Student: What surface of the target, a bacterial LysM domain-containing protein, does this 76-residue minibinder cover?

Target: MIQEYQTKEAELQAKIQDVQKVVDGLNADVKDLQGKIDAVSKELEDCQATLEKISKYVVKPGDWLSKLAEYDEVYGHGNYRRWKEIYKANTDLIKNPDLILPGWELKIPRP

Starting binder: SSEIRIVELKGREYNVLYLPFDEAHNQGFEQLMDNPDVNAVIVSRDIAEDIAEKVRSHGKKAEVFELDGKGVVAIV

Here is the predicted structure of the unmutated complex.
Amino acid sequence: MIQEYQTKEAELQAKIQDVQKVVDGLNADVKDLQGKIDAVSKELEDCQATLEKISKYVVKPGDWLSKLAEYDEVYGHGNYRRWKEIYKANTDLIKNPDLILPGWELKIPRP
Amino acid sequence: SSEIRIVELKGREYNVLYLPFDEAHNQGFEQLMDNPDVNAVIVSRDIAEDIAEKVRSHGKKAEVFELDGKGVVAIV
Repeated sequence: MIQEYQTKEAELQAKIQDVQKVVDGLNADVKDLQGKIDAVSKELEDCQATLEKISKYVVKPGDWLSKLAEYDEVYGHGNYRRWKEIYKANTDLIKNPDLILPGWELKIPRP
Repeated sequence: SSEIRIVELKGREYNVLYLPFDEAHNQGFEQLMDNPDVNAVIVSRDIAEDIAEKVRSHGKKAEVFELDGKGVVAIV
């Protein structure tokens, strides 16, 4: 009678501990996933800020479109043909593609 | 309105690309680099040496001539 009750109590306490261990594991997993989501969200924000910064170029003296298309901060060496992409993105400012003025802020199309 | 003319410059003949004035810098440079039928382009004098230096940065030999108050960038 008392021995059967003590045995059932030990069995229930073991089951409670098993459930608690599962709950603790799930809570740890949730915390870990939340941390990973926060890290990825931060990386995305930094990437979007960088993309915004590199998607514009302020014209300097001596620039022309096919020259500046090859600048490291724009498209890099070998990309002079991409001047047409810059022109097409900036037809609100650029009326003559051979005439760009220092101080103009040009949109630089990015993939 | 674009055309290629044979022009003698300093004792040598060049196939010079003539473009409308406001198209010569970017289209002219691209044609000079990519079109085998063209080995010279007329550009404004102010930018001619800068264009020639850009051509040289791509591994070609370039010289600048003057023709009718304009610059001519030639691959030599």

Tutor: It covers an aromatic patch formed by target Trp64, Tyr80 and Trp83, bordered by charged Glu70, Arg81, Lys84 and Asp98. Two binder helices supply most of the contacts. All structures here, and all gains or losses in binding, are computed rather than measured.

Student: Each step is compared with the current lead, initially the starting binder. Is there any binding benefit from Asn26Ser?

Tutor: None. It's a major predicted liability. In the binder's first helix, Asn26 hydrogen-bonds to target Ser66, Asp98 and the Pro97 backbone, and rests against Trp83. Serine may be too short to bridge them, though the variant cannot be placed reliably.

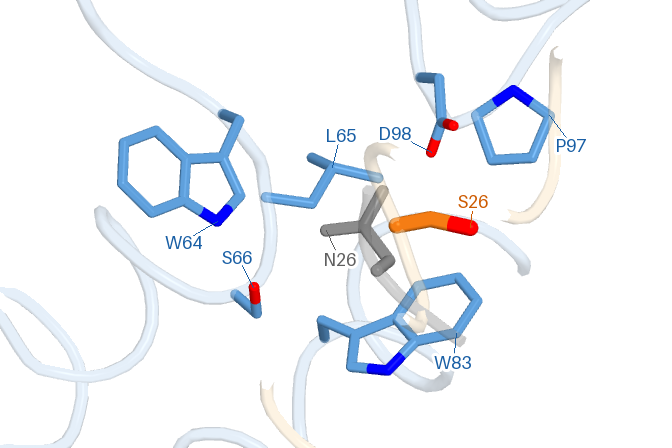
Asn26Ser overlaid on the earlier pose, with the old side chain gray, the new orange, and target residues including Ser66 and Asp98 blue. Only one of the repeated predictions is pictured each time, with dashes for its possible hydrogen bonds; the description keeps to bonds found in a majority of the models.

Student: Predict the consequence of Glu30Trp for target engagement.

Tutor: Probably much stronger engagement, making this the current lead. The first-helix glutamate hydrogen-bonds to target Trp83 and pairs with Lys84. Tryptophan trades those bonds for packing against Trp83, suggesting that this spot prefers a nonpolar partner.

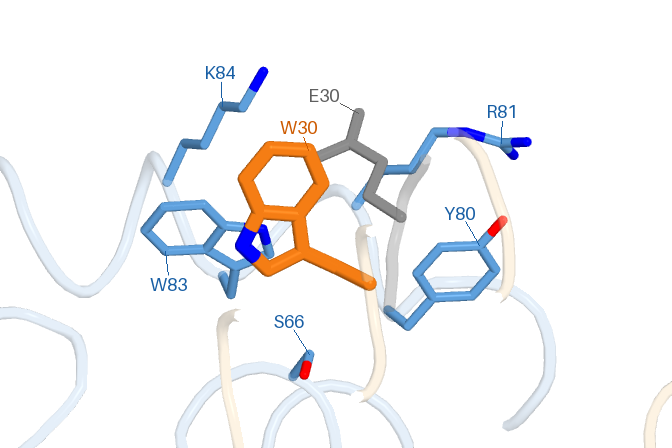
Glu30Trp beside target Trp83 and Lys84.

Student: Would Asn26Ile + Ile51Val be a step backward?

Tutor: Yes, predicted binding worsens sharply. Isoleucine cannot make Asn26's side-chain hydrogen bonds, and valine shortens a second-helix residue touching target Trp64. No dependable pose emerges, and either swap could contribute.

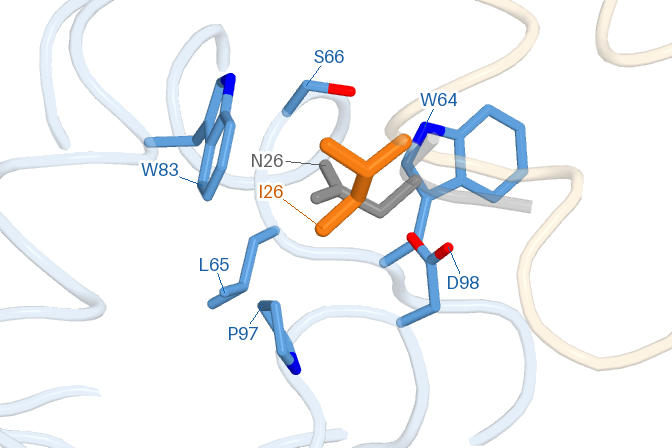
Asn26Ile near target Ser66 and Pro97.

Student: Does Phe21Arg make the binder stick better?

Tutor: No, it makes modelled binding worse. This loop phenylalanine lies against target Asp98. Arginine, despite its complementary charge, only grazes target Asn96, so lost packing may be the cost.

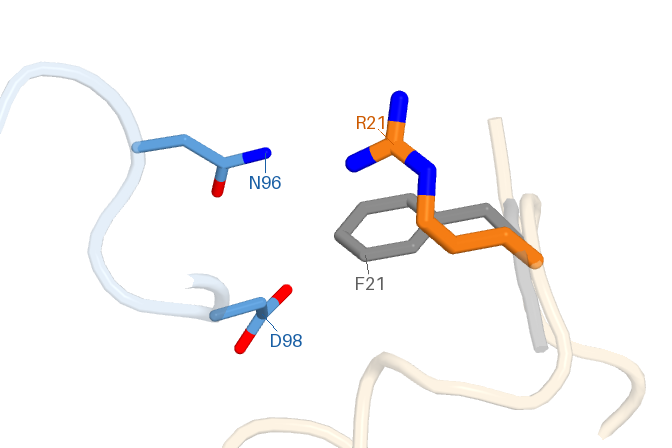
Phe21Arg near target Asn96 and Asp98.

Student: Should Asn26Met + Gln27Arg go into affinity maturation?

Tutor: No; the pair is expected to undermine binding badly. It replaces both Asn26, with its polar network, and neighboring Gln27, which hydrogen-bonds to target Asp98. Methionine presumably cannot sustain that network, but the new contacts are uncertain.

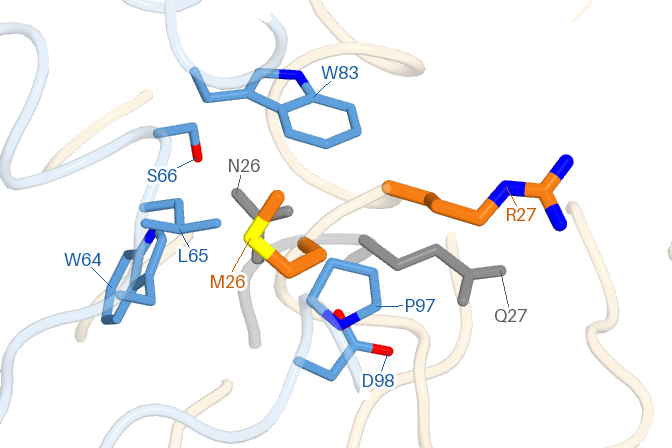
Asn26Met + Gln27Arg near target Ser66 and Asp98.

Student: Any binding benefit from Lys54Ser?

Tutor: None. It's a predicted liability. From the second helix, Lys54 forms a salt bridge with target Glu70. Short, uncharged serine loses that link and merely brushes target Trp64 and Lys67.

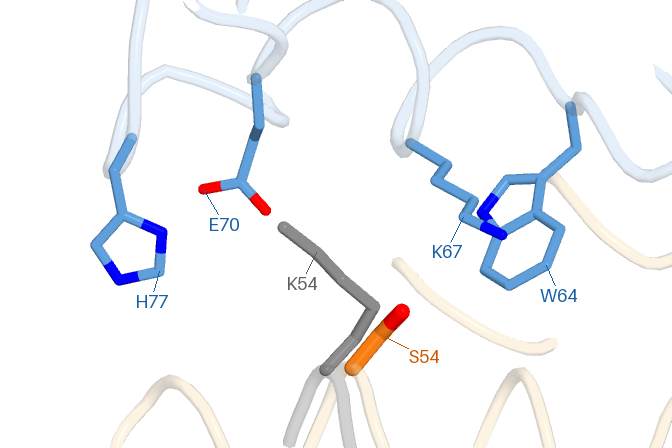
Lys54Ser with target Trp64, Lys67 and Glu70.

Student: What would Asp34Glu + Ile51Val do to engagement?

Tutor: It is predicted to be much weaker. Yet glutamate keeps the first-helix aspartate's hydrogen bond to target Tyr80 and salt bridge with Arg81, while valine still touches Trp64. The contacts don't explain this loss.

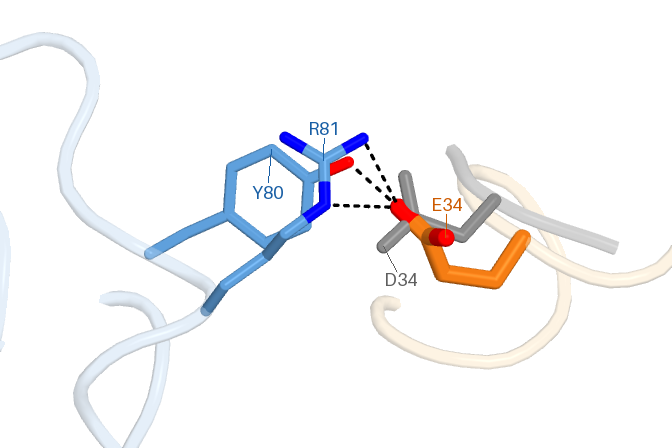
Asp34Glu beside target Tyr80 and Arg81.

Student: Would Gln27Ile + Ser57Arg set the binder back?

Tutor: Yes, computed binding falls steeply, leaving no trustworthy pose. Isoleucine cannot reproduce Gln27's side-chain hydrogen bond to target Asp98. Arginine adds bulk and charge where the second helix's backbone bonds to target His77. Either might be responsible.

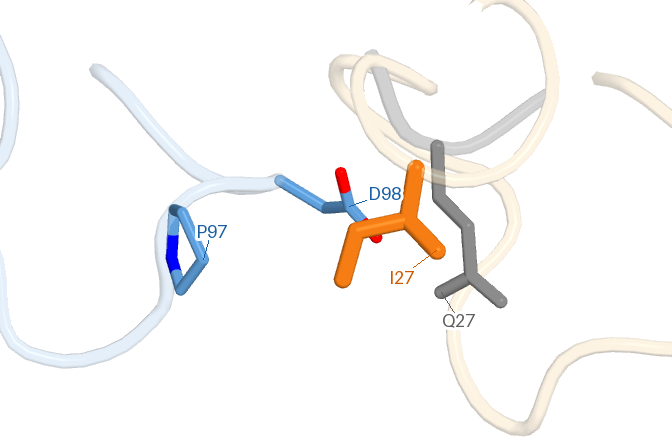
Gln27Ile near target Pro97 and Asp98.

Student: Does Gln27Ala + His58Tyr improve the binder's grip?

Tutor: No, predicted binding is far worse. Alanine keeps only the backbone hydrogen bond to target Asp98. In the second helix, tyrosine retains histidine's contacts with target Glu70, His77 and Tyr80 and adds a bond to the Gly78 backbone. Extra contacts need not mean a better fit.

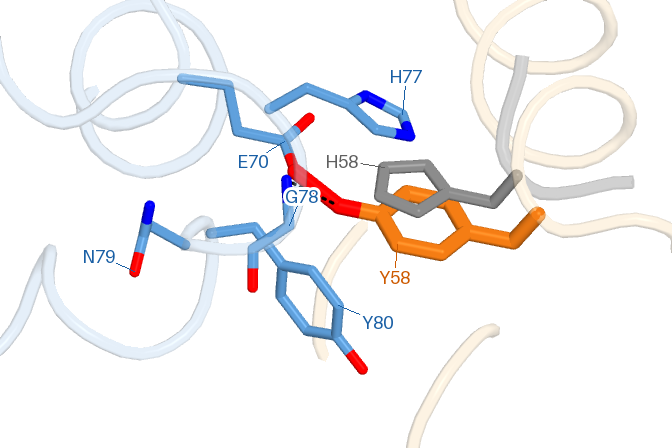
His58Tyr among target Glu70, His77, Gly78 and Tyr80.

Student: Does Gln27Arg + Met33Gly belong in affinity maturation?

Tutor: No; it seems to undermine modelled binding severely, and its placement is unresolved. Besides replacing a partner of target Asp98, it removes the methionine lying against target Tyr80. Glycine may also loosen the first helix.

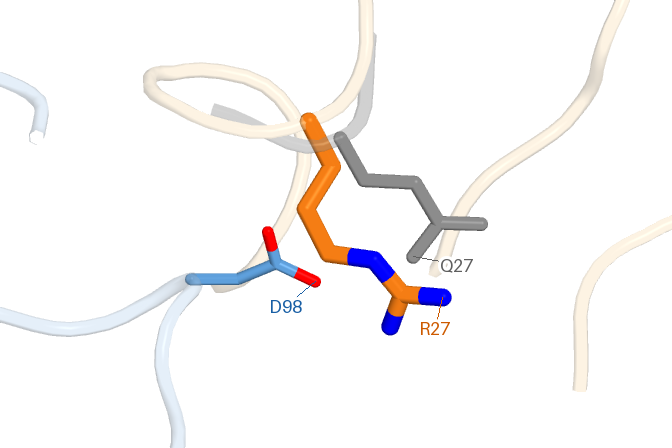
Gln27Arg overlaid on the earlier pose beside target Asp98.

Student: Is anything gained from Trp30Glu + Ile42Ala?

Tutor: Nothing. It's a large predicted liability. Glutamate regains its bonds to target Trp83 and Lys84 but surrenders tryptophan's packing, consistent with a nonpolar preference here. Binder Ile42 sits in a strand without persistent target contact, so trimming it might disturb the fold.

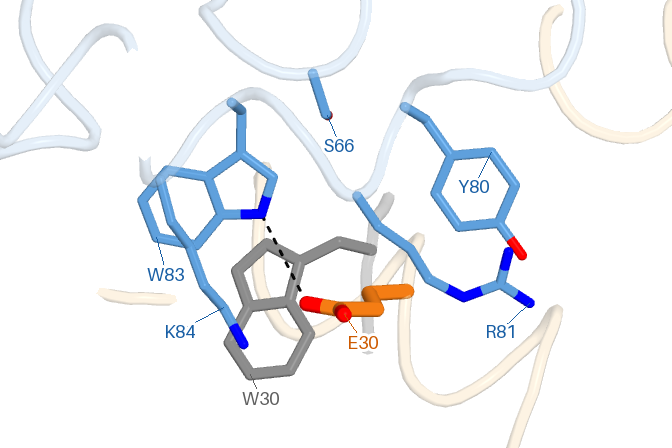
Trp30Glu beside target Trp83 and Lys84.

Student: Predict how Met33Gln + Asp50Tyr affects engagement.

Tutor: Probably far weaker engagement. Glutamine makes the side chain facing target Tyr80 polar, while tyrosine enlarges a second-helix residue that only skims target Trp64. Without a reliable pose, the cause stays open.

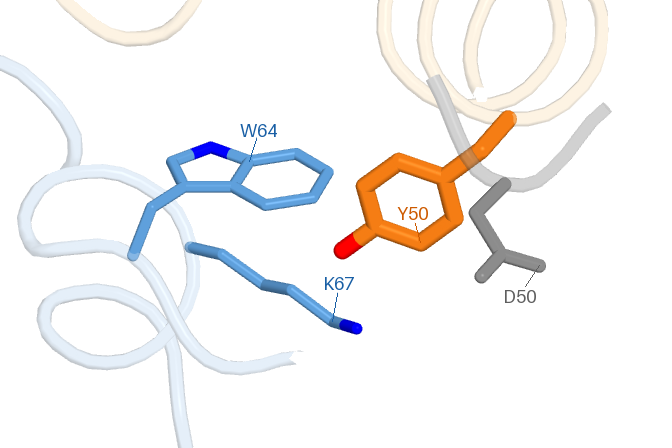
Asp50Tyr near target Trp64 and Lys67.

Student: Would Trp30Tyr + Asp34Ile be a step backward?

Tutor: Yes, expected binding worsens greatly. Tyrosine might still cover target Trp83, but isoleucine cannot supply Asp34's polar bonds to target Tyr80 and Arg81. That is inference, since the variant has no convincing placement.

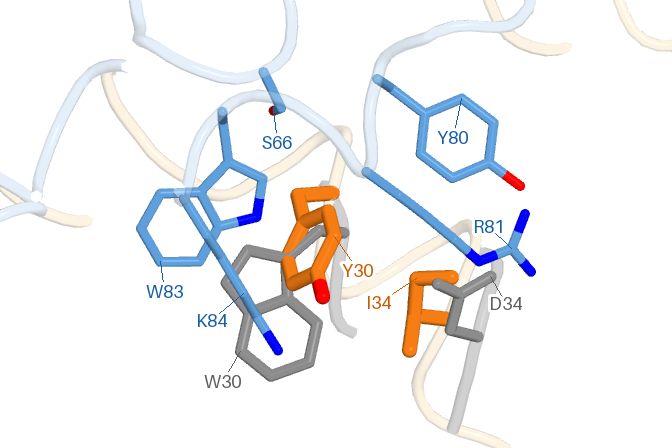
Trp30Tyr + Asp34Ile near target Tyr80, Arg81 and Trp83.

Student: Does Glu23Tyr + Trp30Val make the binder stick better?

Tutor: Yes, it improves predicted binding and becomes the current lead. Valine still meets target Trp83, so a large ring seems unnecessary. In the binder loop, Glu23 only grazes target Asp98, while tyrosine also brushes Asn96 and Leu99. Neither swap can take sole credit.

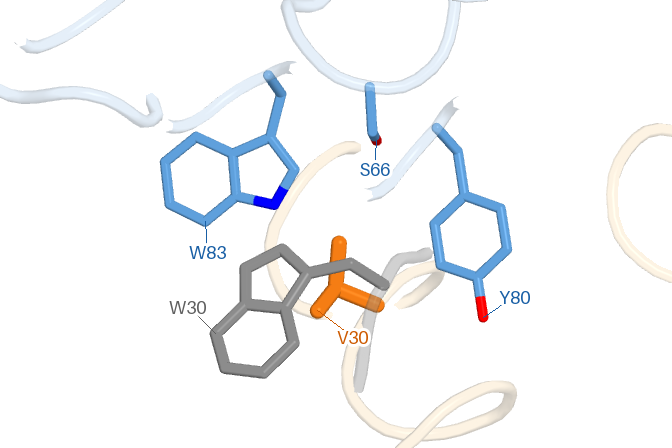
Trp30Val beside target Tyr80 and Trp83.

Student: Should Gln27Asn + Phe29Tyr go into affinity maturation?

Tutor: No; it is predicted to weaken binding. Tyrosine keeps phenylalanine's packing against target Ser66 and Tyr80, adds Trp64 and hydrogen-bonds to Glu70. Binder residue 27 gains a backbone bond to target Asp98, but Asn26 loses its bond there, possibly offsetting the gains.

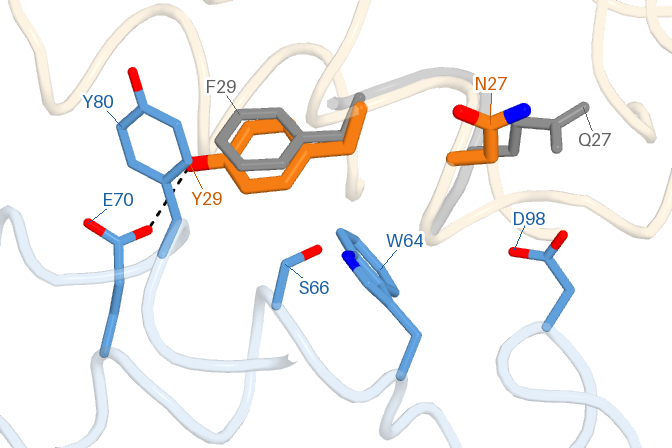
Gln27Asn + Phe29Tyr with target Glu70, Tyr80 and Asp98.

Student: Any binding benefit from Phe29Met + Val30Asn?

Tutor: None. It's a serious computed liability. Methionine keeps contact with target Tyr80 but loses Ser66, and asparagine touches Tyr80 instead of Trp83. The first helix probably covers the aromatic patch less well.

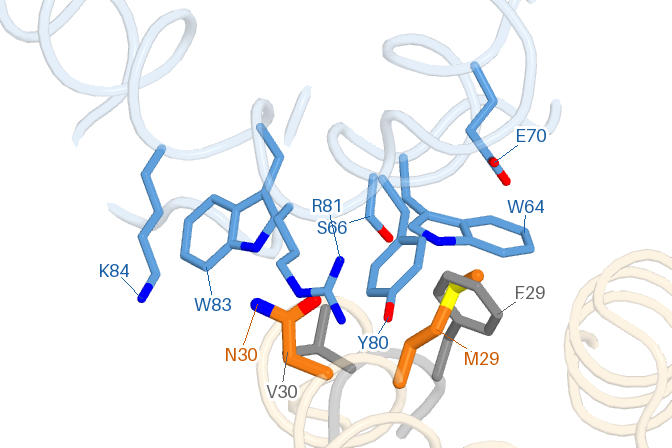
Phe29Met + Val30Asn near target Ser66, Tyr80 and Trp83.

Student: What do you predict for engagement with His25Ala + Gln27Ser?

Tutor: Probably stronger engagement, and this becomes the current lead. Alanine touches target Trp64 as histidine does. Where glutamine only skims target Asp98, serine hydrogen-bonds through both backbone and side chain, although binder Asn26 loses its side-chain bond there. Small residues may seat this end of the helix better, but their contributions can't be separated.

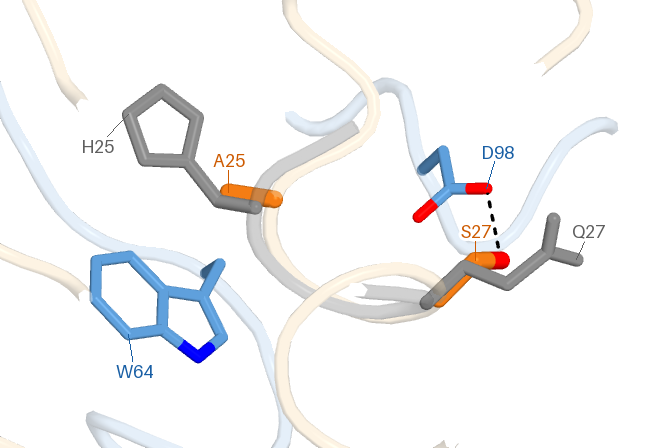
His25Ala + Gln27Ser beside target Trp64 and Asp98.

Student: Would Ala25Phe + Asn26Val set the binder back?

Tutor: Yes, predicted binding drops sharply. Phenylalanine still touches target Trp64, and valine rests against Leu65 and Trp83, but the hydrogen bonds to Ser66 disappear. Binder Ser27 also loses its side-chain bond to target Asp98. Packing seems a poor substitute for these polar links.

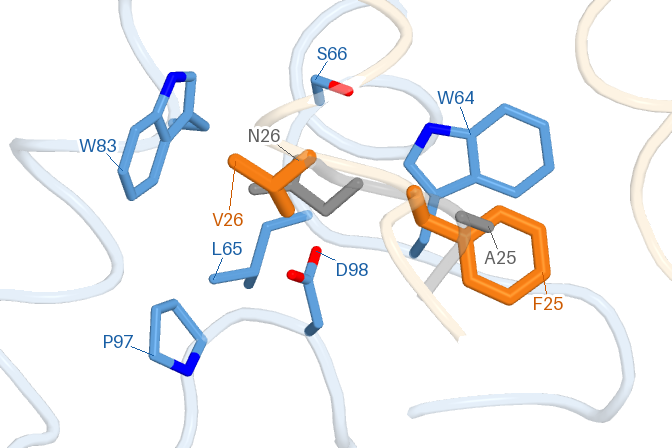
Ala25Phe + Asn26Val among target Trp64, Ser66 and Trp83.

Student: Which design comes out best overall?

Tutor: The one carrying Glu23Tyr + His25Ala + Gln27Ser + Glu30Val relative to the start. Its predicted binding is far better, and its interface is confidently modelled.

Final binder: SSEIRIVELKGREYNVLYLPFDYAANSGFVQLMDNPDVNAVIVSRDIAEDIAEKVRSHGKKAEVFELDGKGVVAIV

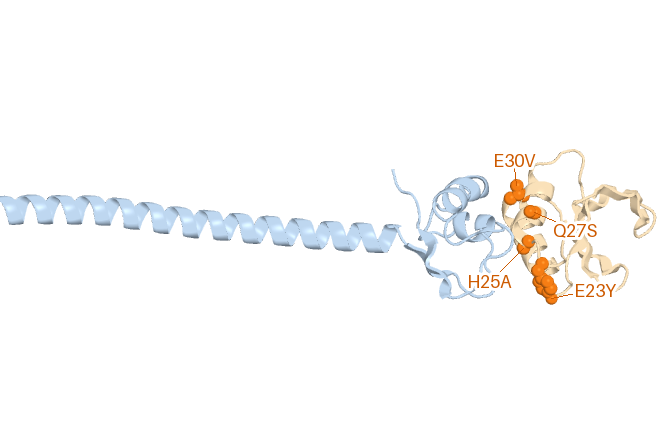
The final complex, with the target pale blue, the binder pale orange and changed side chains as orange spheres.

Student: So what does this target want from a binder?

Tutor: The predictions favor asparagine at binder position 26, hydrogen-bonded to target Ser66, and a nonpolar residue at 30, valine or tryptophan, against target Trp83. They also favor alanine at 25 together with serine at 27, facing target Trp64 and Asp98.

Around that center, the favored design keeps Phe21 against target Asp98, Phe29 and Met33 against Tyr80, and Ile51 against Trp64. At the edges, binder Asp34 pairs with target Arg81, while binder Lys54 and His58 engage target Glu70. Much of this support comes from paired swaps, so individual roles are less certain.

The predictions argue against replacing Asn26, putting glutamate or asparagine at 30, placing arginine at 21, or giving up the Lys54 salt bridge.